A surface made of helices, strands and loops poses a mixed chemical problem: a binder must cover nonpolar side chains without leaving nearby charges and backbone groups short of partners. The target here is a DUF6894 domain-containing protein from Aureimonas, and the binder is a nanobody. All structures and binding effects described here are predicted from computation, not measured.

Target sequence: MRYYFNQIKGDGVVLDHEGSEHPDLAAALTEAVDAAREIMAVAVRSGWDISHEAFEVLDETHQVLARVPFSTVLSQREPSTKL

Starting nanobody: EVQLVESGGGLVQAGDSLRLSCTASGRTEGITSVAWFRQAPGKEREFVSVINLVGGLTDYADSVRGRFSISADSAKNTVYLQMNSLKPEDTAVYYCAVSRDYGVALLLGPESYDHWGQGTQVTVSS

Predicted structure:
């Protein structure tokens, strides 16, 4: 299934025109987290904090399935076992 | 299996507030997202709000941003939706839903949620 990763920057958007194939949304989200970490690493080397940015992950119909805030991709907190 | 029970709905006038509760019981381990969706008559179910329990972040549909607030009380296995400044267009059945094993993502689509409550009716008269 094809997913699109649009990068949300302040009041601008970088569109993913090509998309990429993933077996499911969970796999697409793993890629989005990895990509966000890579972009943040490059930004840090140049002295920029882009933690306010996010990915929006869309399906082939351009429905937004998820948002991945860059502020969360460096989290050390494990998944909750309670609400 | 997890069980979800919504409560707190009712009939109110425009400008009023309500607080919805979603209480989880049974198998609650691994839940990473809790969301509220709503469905008005003749419309598709739409996203209202989500809380990600891993990172603590929240998100809201634009139509409710600034008016609604989602929070969690893990000691009570309960997620709340505080709804302020209610409008007639907020009239709907409100559903809570949970998803597991999605890490830090804010899940906005109903297809990502595998367990749903029965819904609670909110009616806002003008």
């Amino acid at each position: 299934m094809r997913y699109y990763f649009n990068q949300i920057k302040g009041d601008g958007v970088v569109l993913d025109h090509e998309g990429s194939e993933h077996p499911d949304l969970a796999a697409a989200l793993t890629e989005a987290v990895d990509a966000a970490r890579e972009i943040m690493a490059v930004a840090v080397r140049s002295g920029w904090d882009i933690s306010h940015e996010a990915f929006e992950v869309l399906d082939e119909t351009h429905q937004v399935l998820a948002r991945v805030p860059f502020s969360t991709v460096l989290s050390q907190r494990e998944p909750s076992t309670k609400l | 299996e997890v069980q979800l029970v919504e409560s707190g709905g009712g009939l109110v006038q425009a400008g009023d507030s309500l607080r919805l509760s979603c209480t989880a019981s049974g198998r609650t381990e691994g839940i990473t997202s809790v969301a509220w969706f709503r469905q008005a008559p003749g419309k598709e179910r739409e996203f209202v709000s989500v809380i990600n329990l891993v990172g603590g972040l929240t998100d809201y549909a634009d139509s409710v941003r600034g008016r609604f607030s989602i929070s969690a009380d893990s000691a009570k296995n309960t997620v709340y939706l505080q709804m302020n400044s209610l409008k007639p267009e907020d009239t709907a059945v409100y559903y809570c839903a949970v998803s597991r094993d999605y890490g830090v993502a804010l899940l906005l689509g109903p297809e990502s949620y595998d367990h749903w409550g029965q819904g609670t009716q909110v009616t806002v008269s003008s």

Numbering runs sequentially along each chain, without an antibody scheme. Edits always refer to the binder, and each candidate is built on and compared with the reference, the best design so far.

The first candidate is L57I/V104N/L106I. In CDR2, L57 touches target P69 and T72. In CDR3, V104 touches target T72, while L106 lies against target R67 and P69 and forms a backbone hydrogen bond with R67. With these edits in place, predicted binding is stronger than for the starting design. I57 retains only target P69, N104 and I106 keep their predecessors' contacts, and binder S74 reaches target L83. These small differences do not identify the responsible edit, and all three are carried forward.

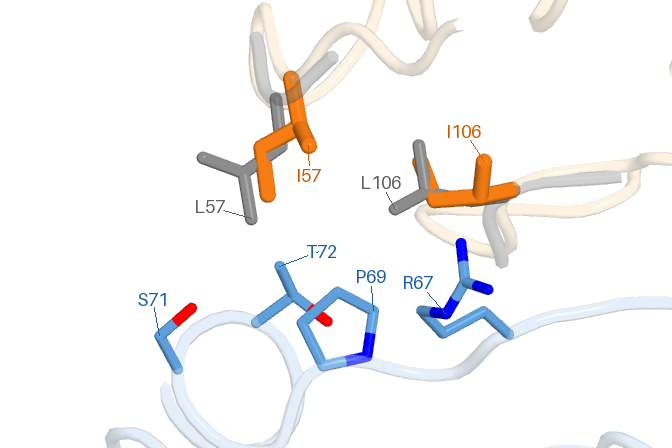
L106I and L57I near target R67, P69 and T72, with old side chains gray, new ones orange and target residues blue. Here and below, any dashes link polar atoms that lie close in one sampled model; only those that persist from model to model count as bonds in the text.

A105E/I106Y/L108V alters three CDR3 residues. A105 touches target L29, I106 pairs with the target strand at R67, and L108 touches target A66 and bonds to the backbone of L65. The likely result is much worse binding. No reliable pose emerges, so any cause is conjecture, although a charge beside target L29 could be costly.

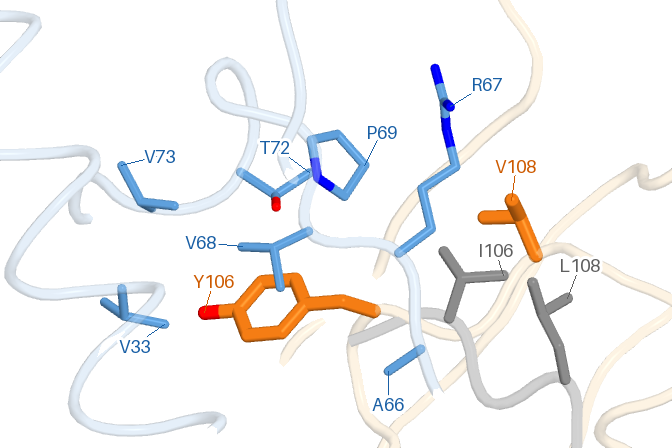
I106Y and L108V with target A66, R67, V68 and P69.

L108I alone changes the branching of the residue that meets target L65 and A66. Were the binder to take it on, the expected result would be essentially no change in binding. I108 keeps the backbone bond and adds target R67, but the pose shifts and binder L53 and S74 lose target L83, possibly offsetting the gain.

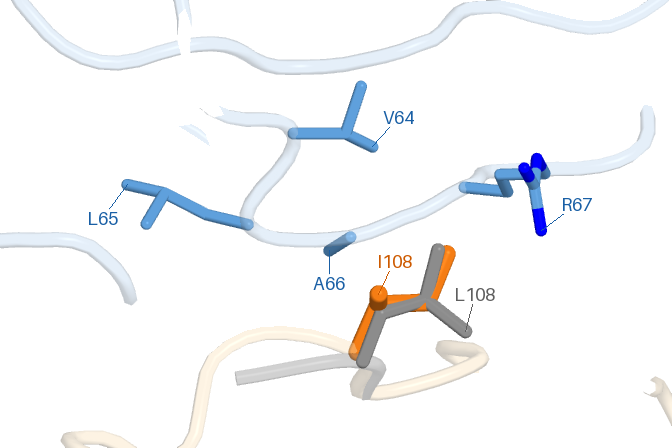
L108I beside target V64, L65, A66 and R67.

G55F places a ring in CDR2, where glycine makes no consistent target contact. With it, the binder likely ranks far above the reference. F55 rests against target T72. Binder N104 gains target V33 and hydrogen bonds with T72, while Y102 loses target L25. The ring plausibly covers unused surface and helps seat CDR3, and it joins the reference.

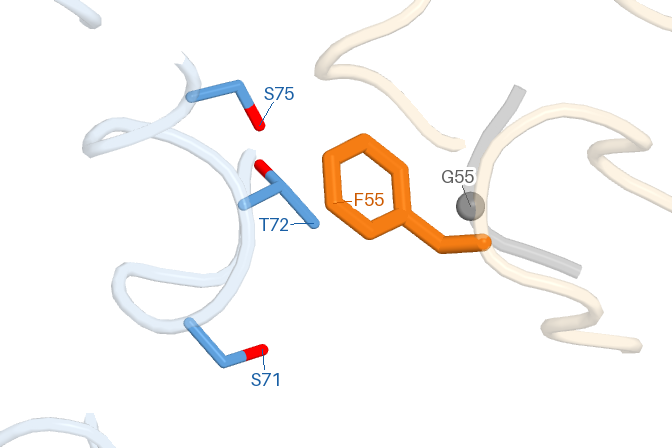
G55F near target S71, T72 and S75.

T32D/L53F/I106E spans all three CDRs. T32 grazes target P79, L53 touches target L83, and I106 covers target R67 and P69. When these edits enter the binder, predicted affinity falls sharply. D32 has no persistent contact, and F53 reaches target T81 as well as L83. E106 forms a salt bridge with target R67 but loses P69, while binder D59 loses its own bridge to R67 and L108 loses target V64. Exchanging one salt bridge for another at the cost of nonpolar contact may explain part of the loss.

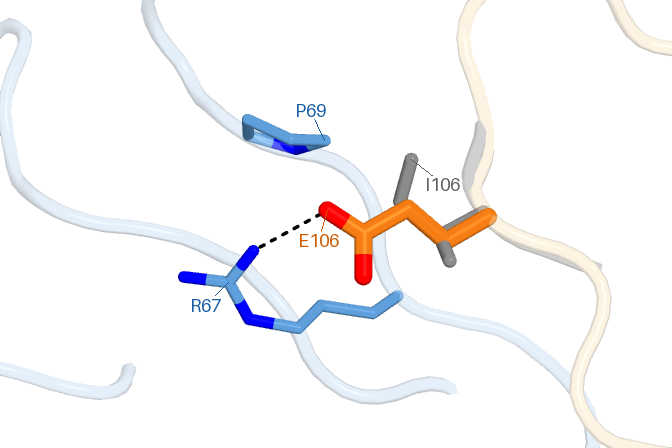
I106E beside target R67 and P69.

E111L removes a CDR3 charge that only brushes target L25 and L65. On this prediction, it would leave binding about the same. L111 finds no steady partner, which suggests that the position is peripheral.

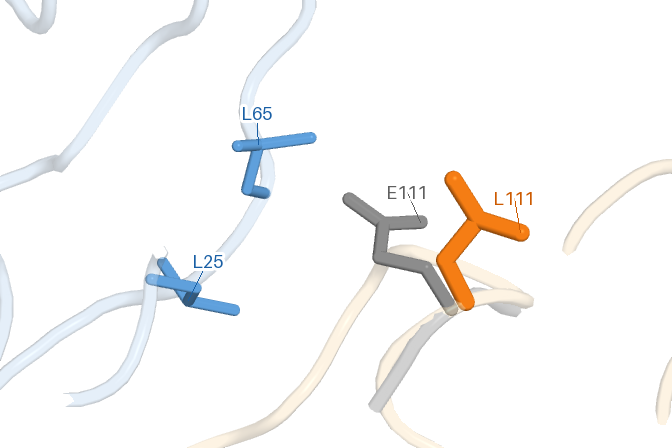
E111L with target L25 and L65.

L108Y enlarges a residue that touches target V64 and A66 and bonds to the backbone of L65. With L108Y in place, modelled binding is stronger than for the reference. Y108 extends along target V64 through R67, keeps the backbone bond and adds a hydrogen bond to R67, although binder G109 loses its bond to target L65. A broad ring with a polar tip appears to suit this strand, and the edit is kept.

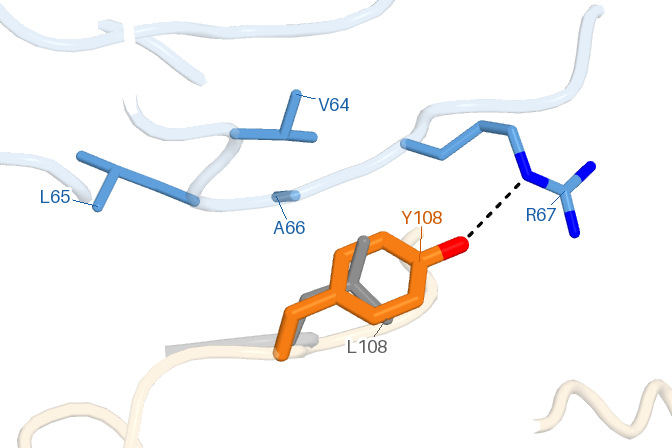
L108Y along target V64, L65, A66 and R67.

N104T/I106Q/Y108I replaces the CDR3 residues that engage target V33 and T72, R67 and P69, and V64 through R67, respectively. In short, binding is likely much worse. The model cannot place this binder with confidence. Disturbing helix and strand contacts together may be too costly, but the edits cannot be separated.

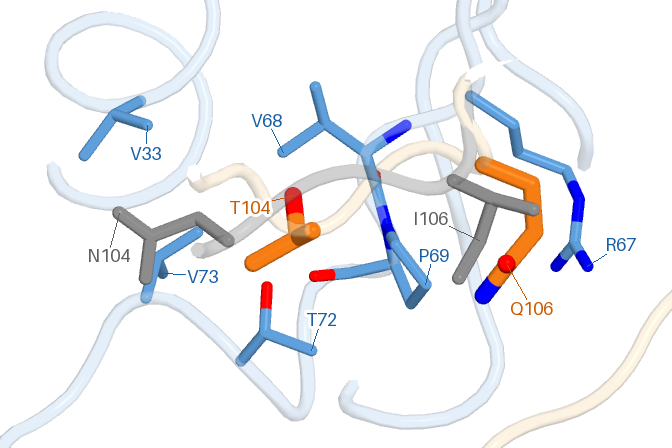
N104T and I106Q, with the variant laid onto the earlier design's pose, near target V33, R67, P69 and T72.

In D101L/Y102N/N104F, also in CDR3, D101 has no regular partner, Y102 touches target A26 and L29, and N104 engages target V33 and T72. Adopting the set would bring no appreciable change in predicted binding. L101 covers target L25, A26 and L29, while N102 retains only L29. F104 adds target V73 but gives up the bond to the T72 backbone, and binder G109 regains target L65. Gains and losses may cancel.

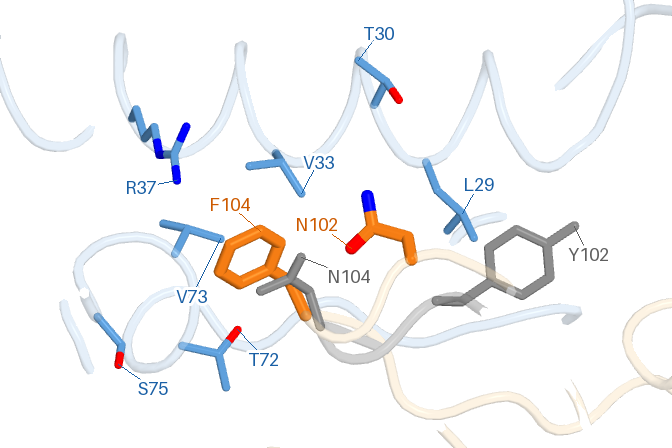
N104F and Y102N near target L29, V33, T72 and V73.

F55L substitutes an aliphatic side chain for the ring against target T72. With it, the binder likely ranks below the reference. L55 still touches that residue, but the pose shifts. Binder N104 loses target V33 and its bond to the T72 backbone, and A105 loses target L29, though G109 regains target L65. This supports the inference that the ring helps position CDR3.

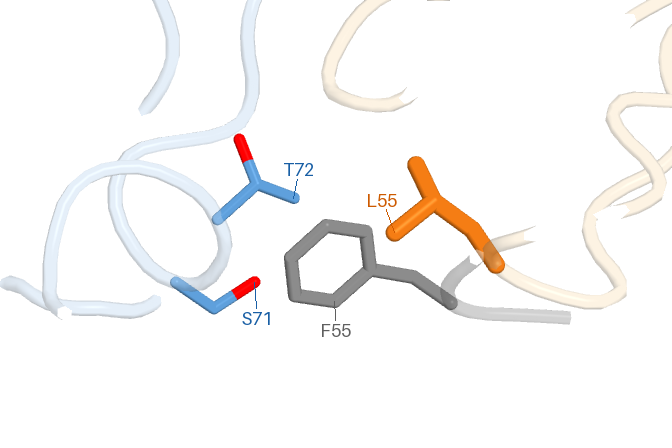
F55L beside target S71 and T72.

T32N changes a CDR1 residue that has no stable contact in this reference. With asparagine there, predicted affinity holds. N32 only skims target T81, probably too lightly to matter.

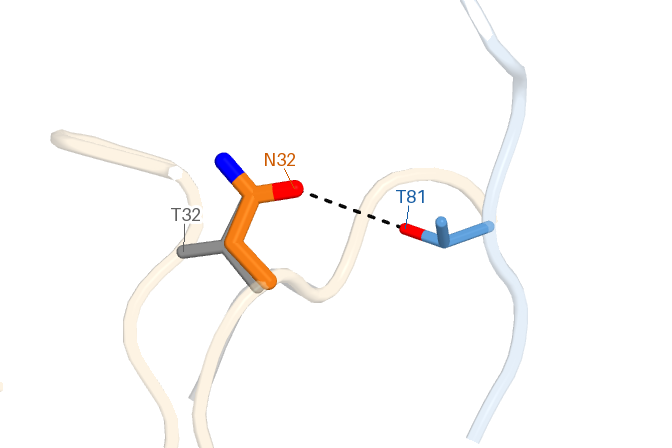
T32N near target T81.

D101L/Y102N/E111V replaces D101 and E111, neither steadily engaged, along with Y102, which touches target A26 and L29. On this prediction, the set would make binding stronger. L101 again covers target L25, A26 and L29, N102 touches L29, and V111 grazes L25 and L65. Binder T28 and N77 gain hydrogen bonds to the backbone of target T81 and L83, respectively, and N77 also meets K82. Leucine is a plausible match for the nonpolar helix face, but no candidate isolates its effect. All three edits enter the reference.

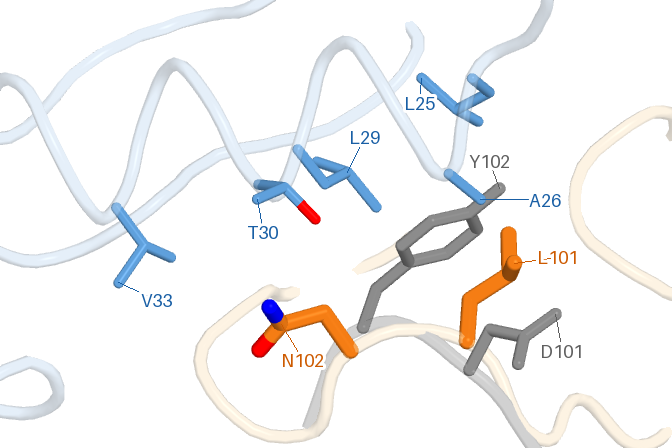
Y102N and D101L, with the old binder laid onto the new pose, near target L25, A26 and L29.

I106T shortens the side chain lying over target R67 and P69 and makes it more polar. With I106T in place, computed binding is weaker than for the reference. T106 keeps the backbone bond but loses the packing against both residues. Binder Y108 also loses its hydrogen bond to target R67, and G109 its bond to L65. Nonpolar bulk here probably steadies the whole strand pairing.

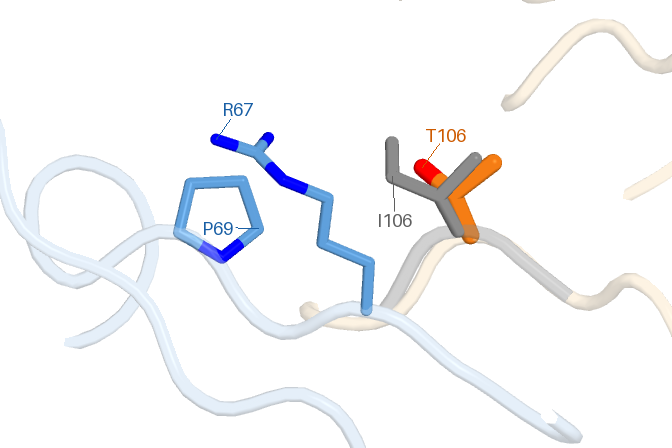
I106T beside target R67 and P69.

E29S trims a CDR1 residue that touches target T81. The likely outcome is no change in binding. S29 keeps that contact, while binder Y108 loses target V64. The acidic group appears dispensable.

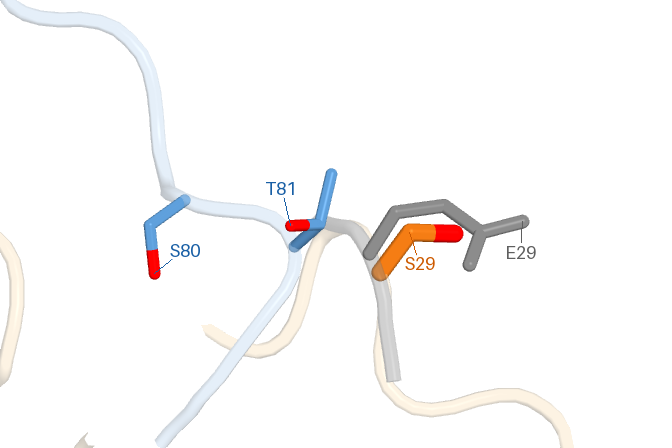
E29S near target S80 and T81.

N104M replaces the amide that touches target V33 and hydrogen bonds with T72. Were the binder to take it on, expected binding would stay about level. Like phenylalanine earlier, M104 adds target V73 and keeps its own backbone bond to T72, but loses the bond to that residue's backbone. Extra packing may compensate for the lost polar contact.

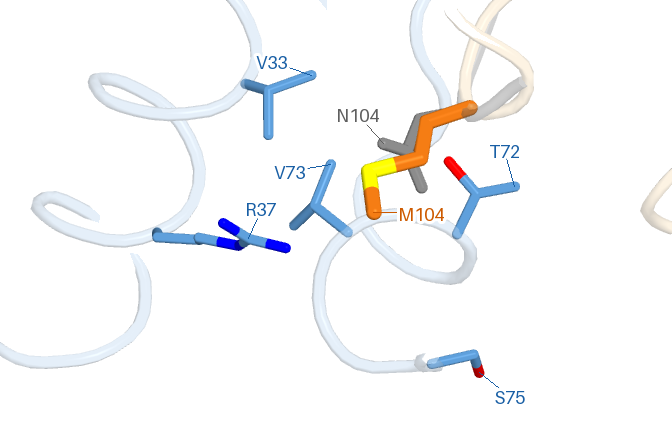
N104M with target V33, T72 and V73.

G30Q/V111I/S112K changes G30 in CDR1, which bonds backbone to backbone with target S80, and two CDR3 residues that lightly touch target L25 and L65. With this set, the binder likely ranks far below the reference. Q30 loses the bond and only brushes target P79 and S80, I111 has no lasting contact, and K112 lies against target L25. Binder L101 loses target L25, and N77 loses K82 and L83. Glycine may permit a close backbone approach, and lysine may displace L101, but neither is tested alone.

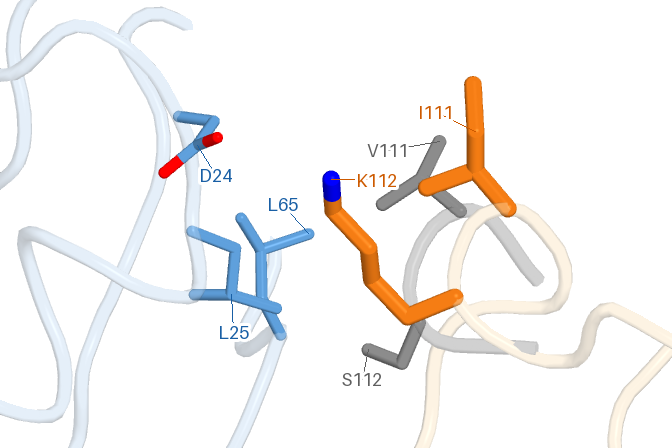
S112K and V111I near target D24, L25 and L65.

In E29K/D59Y/Y108L, E29 touches target T81, D59 in CDR2 now only grazes target R67, and Y108 spans target V64 through R67. When these edits are made, predicted affinity holds. K29 and Y59 keep similar contacts, while L108 retains only target A66 and the backbone bond to L65. Binder V34 gains target L83 and V111 settles against target L65, which may offset the lost tyrosine contacts.

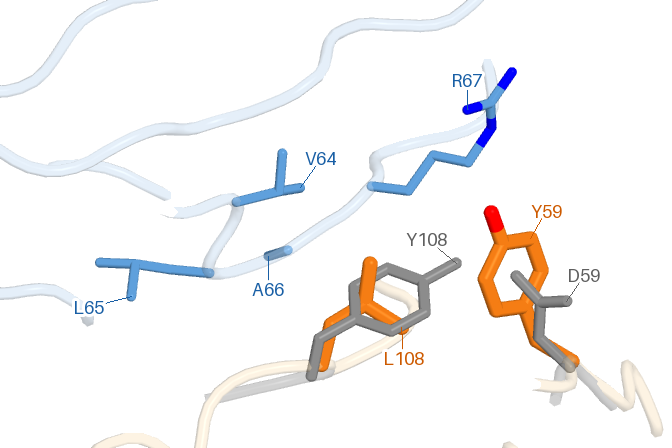
Y108L and D59Y with target V64, L65, A66 and R67.

The best design overall carries G55F/L57I/D101L/Y102N/V104N/L106I/L108Y/E111V. It is predicted to bind far better than the starting nanobody, with a confidently modelled interface.

Final design: EVQLVESGGGLVQAGDSLRLSCTASGRTEGITSVAWFRQAPGKEREFVSVINLVFGITDYADSVRGRFSISADSAKNTVYLQMNSLKPEDTAVYYCAVSRLNGNAILYGPVSYDHWGQGTQVTVSS

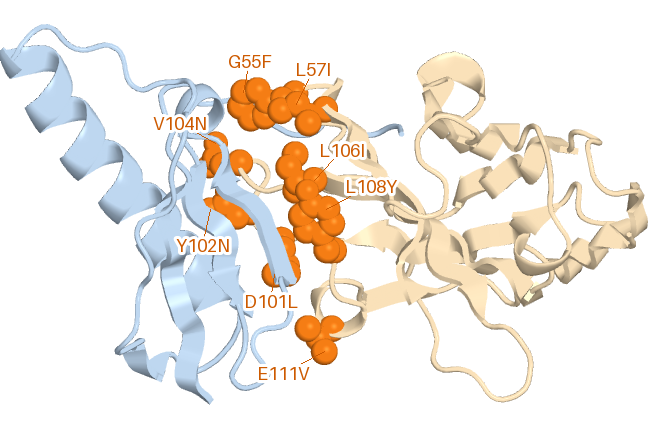
The whole final complex, with the target pale blue, the binder pale orange and side chains that differ from the start as orange spheres.

For this target, the predictions favor an aromatic ring at binder position 55, where phenylalanine meets target T72, S75 and R77 in the final design and outperforms both glycine and leucine. They also favor CDR3 backbone pairing with target L65 and R67, supported by a nonpolar side chain such as isoleucine at binder 106. Tyrosine at binder 108 is preferred in a direct comparison, although leucine suffices alongside other edits. Binder 104 accepts either asparagine or methionine against target V33 and T72.

With less certainty, the predictions favor nonpolar residues at binder 101 and 105 over the target helix around L29, and glycine at binder 30 beside target S80. Binder 29, 32 and 111 tolerate some substitutions with little predicted effect. The main thing to avoid is a polar replacement at binder 106: threonine weakens predicted binding alone, and glutamate and glutamine appear only in much poorer combinations, even when glutamate forms a salt bridge with target R67.